Side-chain recognition between a minibinder and an SbsA Ig-like domain

A surface rich in glycine, threonine and acidic residues poses an awkward chemical problem. It offers few large nonpolar groups to bury, and its polar groups give up water at a cost that a partner must repay. Such a site runs across the strands and loops of the target, an SbsA Ig-like domain-containing protein from a Poribacteria bacterium.

The target sequence is: MVPPDHTSPEITGGTVFDGEEDVDPEVINGGGVIEITFSEEVSGNIALQTEGGDDVGWIGKVEGTKGTLELVKGKEIGNETTYVIKGRVADAAGNKTDVSITFTTKGKE

The starting design, a helical minibinder of 87 residues, is: SEAERDARFARRLARFMRRMGEALLRVHLRKNGGRLPARSVERLVGEFLRRFETKELIYGPRRRPLARRLAPEFVRRYRAWLRARAQ

All structures here are computed, so every effect on binding is a prediction rather than a measurement. Each mutant is built on and compared with the reference, the best design up to that point. The first reference is the starting design, which cannot be placed reliably on the target.

The first mutation modeled is F16Y, and it appears to enhance binding. The binder now takes a defined position, with Y16, on helix 1, lying against target F17 and hydrogen-bonding to the backbone of target G14. Tyrosine keeps the aromatic ring and adds a hydroxyl, which probably anchors it where glycine leaves the backbone accessible. This mutant becomes the reference.

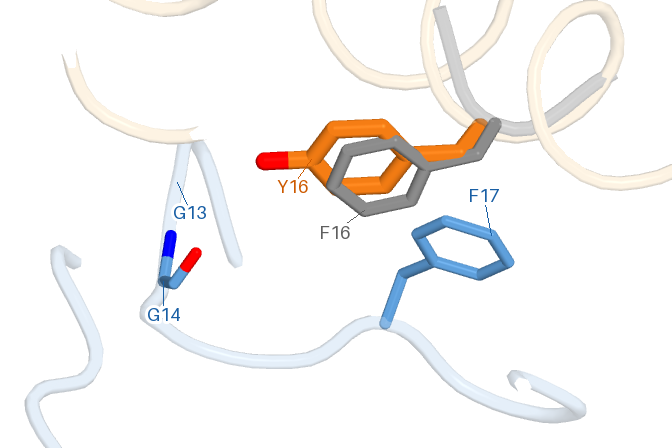
F16Y is shown beside target G13, G14 and F17, with the old side chain gray, the new one orange and target residues blue. These views use one predicted model apiece and draw its polar contacts as dashes; some don't hold up in repeat predictions, and the text doesn't count them.

For the mutant combining A23I, K55P and R63H, predicted binding is far weaker than that of the reference. No reliable complex emerges. In the reference, A23 grazes target residues 10 to 12, K55 bonds to the target's T15 backbone and pairs with its E20, and R63 pairs with target D22. Proline cannot supply lysine's interactions and may distort helix 2, though its share of the loss is unknown.

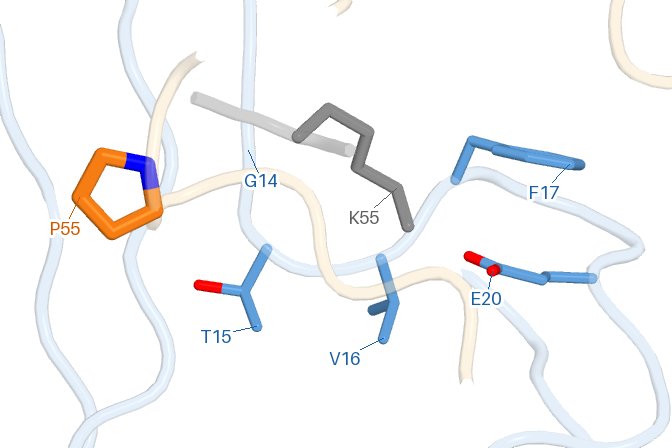
K55P is laid onto the earlier design's pose, near target T15, F17 and E20.

Together, R51Q, T54I and L57T are expected to strengthen the complex greatly. All lie on helix 2. Where R51 bonds to the backbone of target T12, Q51 rests against target G13 and T37 and hydrogen-bonds to T37 and the G14 backbone. I54 covers target G14, whereas T54 has no lasting contact, and T57 only brushes the target. Binder K31 and I58 also gain contacts, while M20 loses one. An amide with a nonpolar neighbor seems to suit this exposed strand, and all three mutations are carried forward.

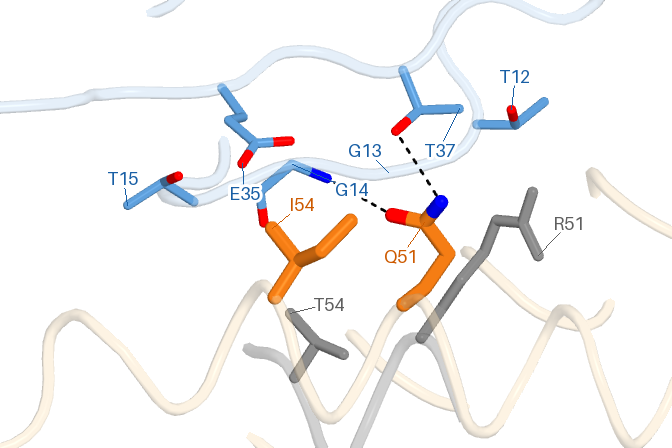
R51Q and T54I are shown with target T12, G13, G14 and T37.

R18M, L24I and K31R may render the binder far less potent at binding, and they are discarded. On helix 1, position 18 stays out of contact, R31 preserves the hydrogen bond to the backbone of target S39, and I24 scarcely reaches target T12, against which leucine sits. Binder I54 and K55 also lose their packing against target G14 and T15, suggesting a disturbance that spreads to helix 2.

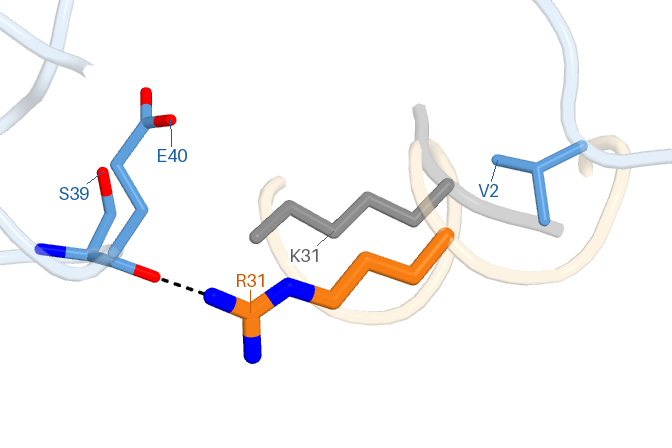
K31R is shown near target V2, S39 and E40.

Introduce Y16W, V27I and I58Q, and the prediction is a steep decline in binding. The mutant has no dependable placement. Tryptophan lacks the hydroxyl that Y16 offers the target backbone, isoleucine enlarges a residue lying against target S39, and glutamine puts a polar group where I58 meets target T15 and I28. Any of these could contribute.

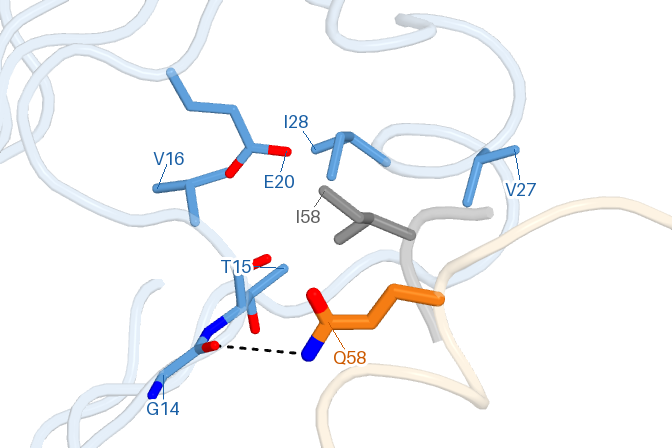
I58Q is shown with target T15, V16 and I28.

The modeled grip of the L24K mutant loosens sharply. Leucine rests against target T12, whereas lysine only skims it. Binder K31 loses its bond to target S39 and Q51 lets go of target T37, although R63 gains a salt bridge to target D22. Even on an acidic target, this position seems to need nonpolar packing more than positive charge.

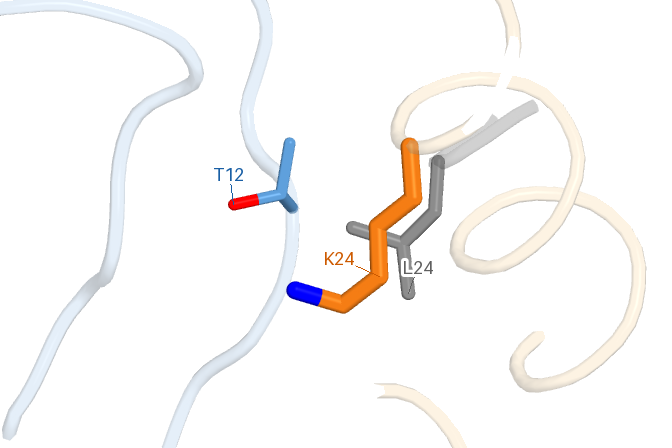
L24K is shown beside target T12.

Modeled next are S40D, E56L and W81L, which appear to enhance binding. None of these positions, on helices 2 and 3, holds a lasting target contact before or after. Binder Y59, in a loop, gains a hydrogen bond to target E20, so the benefit may be indirect, but the contacts do not reveal its cause. All three mutations join the reference.

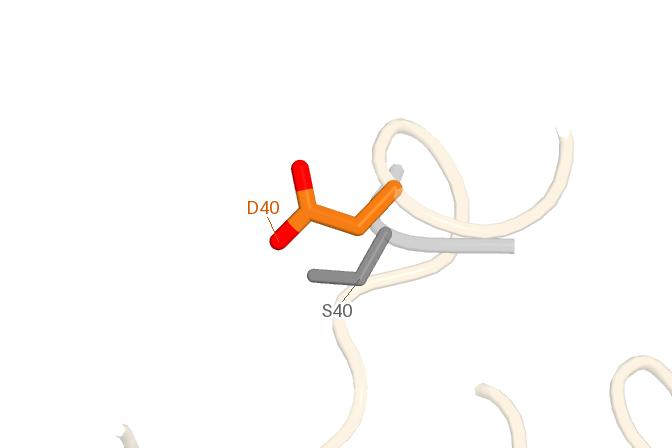
S40D is shown with no target residue near enough to draw.

With K31I, R50I and Q51S, computed binding falls far below that of the reference. I31 has no side-chain donor for the backbone of target S39, and S51, presumably too short, keeps none of glutamine's contacts. Position 50 makes no steady contact in either form. The binder shifts, bringing its F9 and L13 onto target F17 while giving up packing against target T7, T12 and S39.

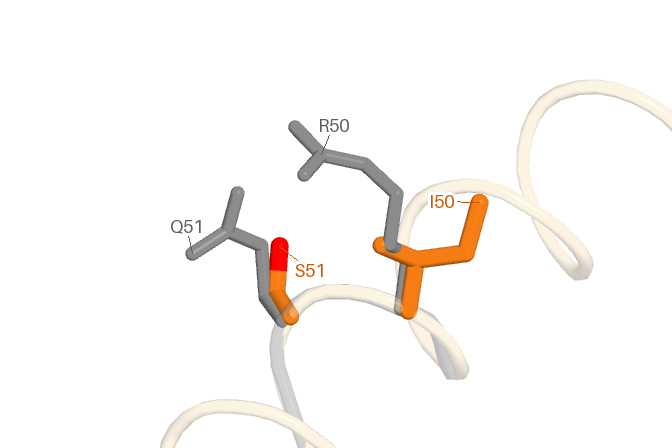
Q51S and R50I are shown with the old binder laid onto the new pose and no target residue near enough to draw.

A23G, R50Y and K55Y are expected to weaken the complex severely. No trustworthy arrangement remains to inspect. Tyrosine cannot reproduce the salt bridge from K55 to target E20, and glycine may destabilize helix 1 where it passes close to the target. Neither explanation can be separated from the change at position 50, which has no steady contact in the reference.

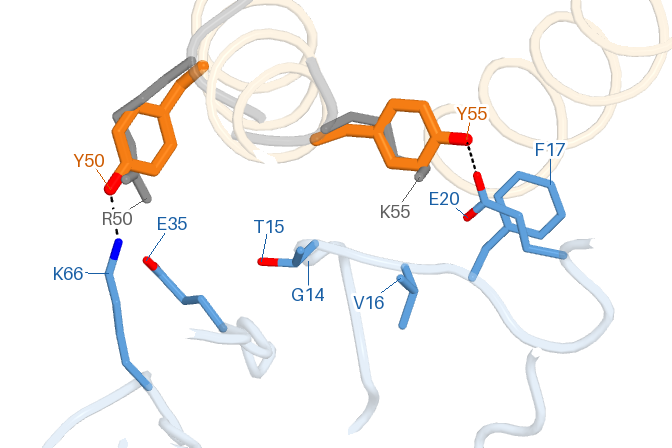
K55Y and R50Y are shown with target T15, F17, E20, E35 and K66.

I54A alone may leave the binder much less able to hold the target. Alanine no longer reaches target G14, and the neighboring binder residue Q51 loses its contact with target G13 and its hydrogen bonds to G14 and T37. The isoleucine thus seems both to cover the strand and to brace the glutamine one helical turn away.

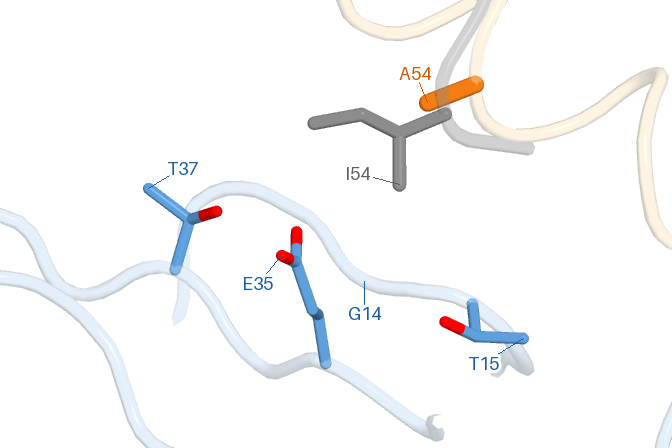
I54A is shown with target G14, T15, E35 and T37.

Make R26L, I54R and Y59F together, and predicted binding drops steeply. L26 forfeits the salt bridge to target E10, R54 leaves target G14, and F59 trades a hydrogen bond to target E20 for contact with F17. Early residues of helix 1 gain contacts around target F17 and G19, but binder L24, R30 and K31 each lose an interaction. The added packing apparently cannot make up for these losses.

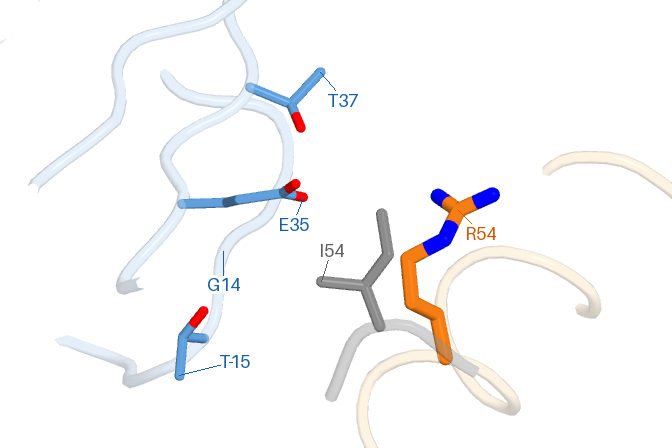
I54R is shown with target G14, T15, E35 and T37.

The predicted grip of the V27I mutant slackens greatly. Binder V27 fits against target E10 and S39, while isoleucine retains only S39, and distant binder I58 loses contact with target V23. That one extra carbon costs so much suggests a tight space, although the contact changes are modest. This mutation may also have contributed when it accompanied Y16W and I58Q.

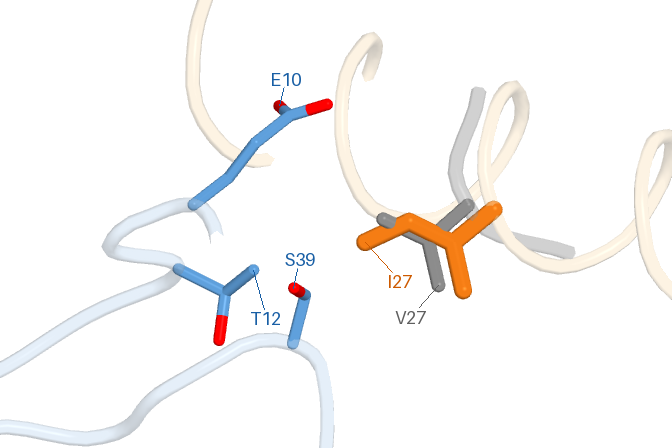
V27I is shown with target E10, T12 and S39.

When R26K is modeled, it appears to impair binding. Lysine keeps the salt bridge to target E10 and even lies against that residue, so the contacts do not explain the decline. Arginine's broad guanidinium group may simply meet the carboxylate with better geometry.

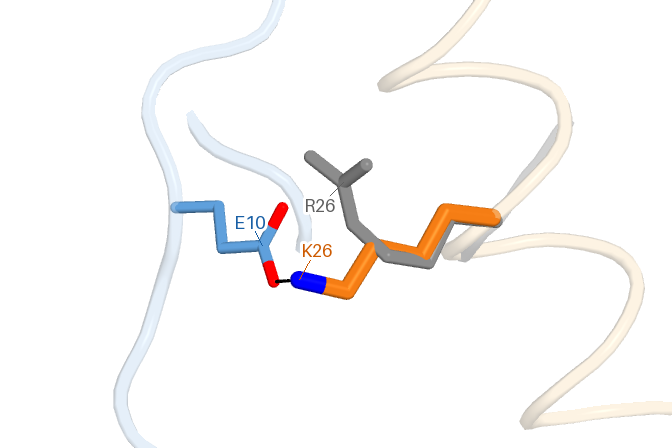
R26K is shown beside target E10.

For the mutant carrying R5L, R12Y and A23S, binding is predicted to be far weaker. Its position on the target is unresolved. In the reference, R5 has no lasting contact, but R12 lies along target F17, bonds to the G19 backbone and pairs with E21. Tyrosine cannot form that ion pair, and serine may be poorly accommodated where A23 approaches the target.

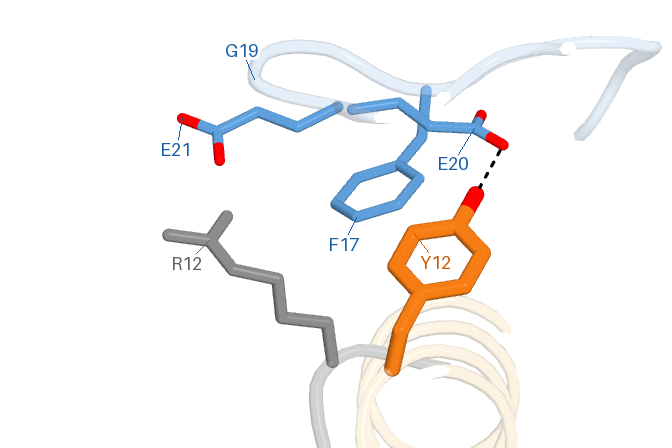
R12Y is shown with target F17, G19, E20 and E21.

The combination of R5E, I54V and K55V is expected to weaken the complex. E5 stays clear of the target, and V54 still covers target G14 while adding T15. V55 keeps contact with target F17 but loses the T15 backbone bond and the E20 salt bridge. Binder R12 and R63 now pair with E20, which may cushion the loss.

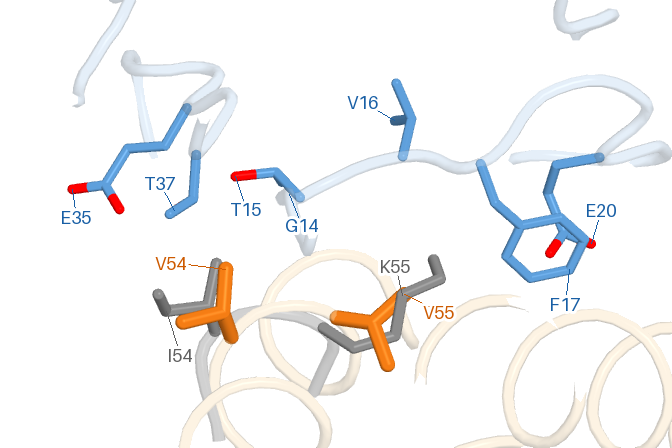
K55V and I54V are shown with target G14, T15, F17 and E20.

R30F, K31R and R63Y may make for a far poorer binder. R30 hydrogen-bonds to target T7 and pairs with E10, whereas F30 merely brushes target residues 4 to 6. R31 retains the bond to target S39, and position 63 loses only glancing contacts. Removing R30 is a plausible cause, but K31R also appears in an earlier mutant that fares badly and cannot be cleared.

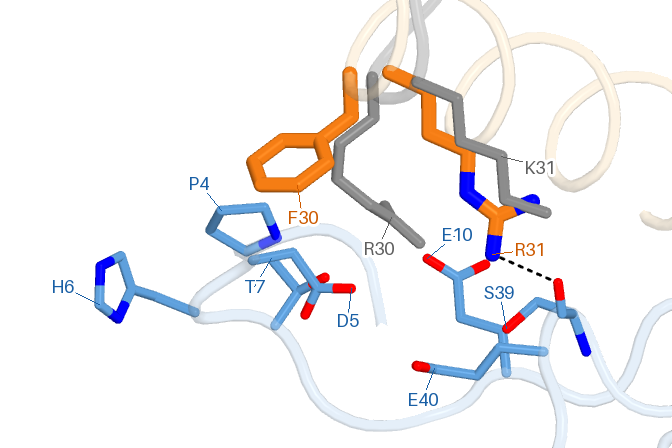
R30F and K31R are shown with target P4, D5, H6, T7, E10 and S39.

Introducing R8N, Y16V and T57R brings a large decline in computed binding. N8 loses the salt bridge to target E21, V16 still meets target F17 but no longer bonds to the G14 backbone, and R57 remains peripheral. The binder shifts, and its Q51, I54 and K55 each lose an interaction, consistent with Y16 helping to hold it in register.

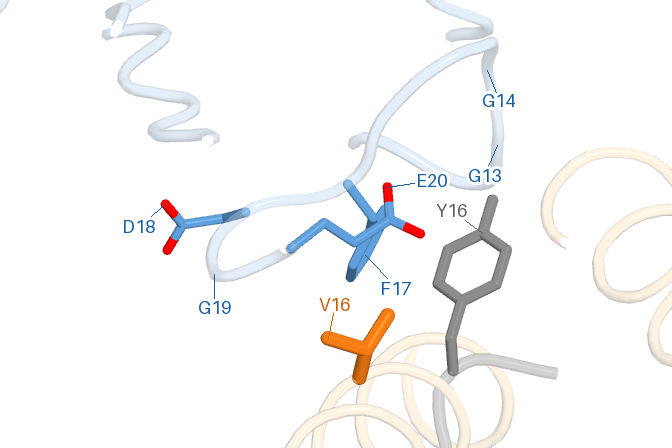
Y16V is shown with target G14, F17 and E20.

In the model, the grip of the Q51A mutant loosens. Alanine only grazes target T12 and gives up glutamine's contacts with target G13, G14 and T37, while binder M20 settles against T12. This single mutation supports a contribution from the glutamine itself, and Q51 is retained.

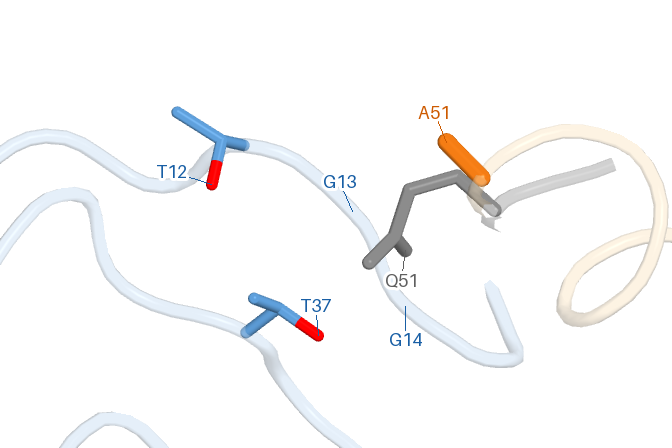
Q51A is shown with target T12, G13, G14 and T37.

The best design overall carries F16Y, S40D, R51Q, T54I, E56L, L57T and W81L. It is predicted to bind far better than the starting design, with a confidently modeled interface.

Its sequence is: SEAERDARFARRLARYMRRMGEALLRVHLRKNGGRLPARDVERLVGEFLRQFEIKLTIYGPRRRPLARRLAPEFVRRYRALLRARAQ

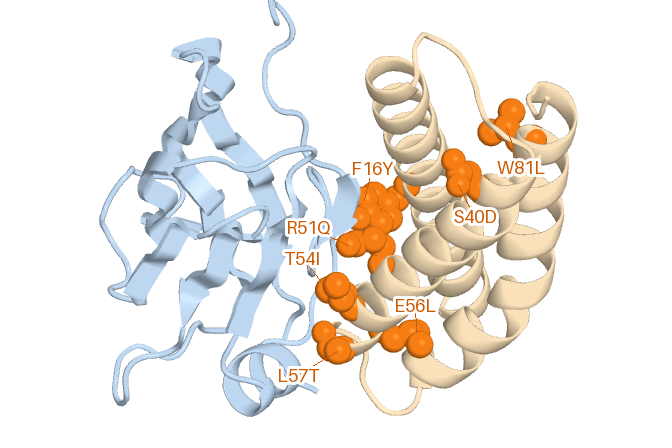
The final complex is shown with the target pale blue, the binder pale orange and side chains that differ from the start as orange spheres.

The predictions favor a binder that meets the target's glycine-containing strand with hydrogen bonds set among nonpolar contacts. Binder Y16 and Q51 both reach the backbone of target G14, with I54 packed alongside. Leucine at binder position 24 covers target T12, valine at 27 fits against target E10 and S39, and isoleucine at 58 meets the patch formed by target T15, V16, V23 and I28.

Around this center, the models favor basic side chains facing the target's acidic loops: binder R8 and R12 for target E21, R26 and R30 for target E10, and K55 for target E20. Binder K31 and Y59 add hydrogen bonds to target S39 and E20, respectively. Most of these outer positions, like position 58, are changed only in combination, so their individual worth is less certain. The clearest things to avoid, on the evidence of single mutations, are omitting the hydroxyl at 16, placing lysine at 24, enlarging valine to isoleucine at 27, exchanging arginine for lysine at 26, and trimming 51 or 54 to alanine.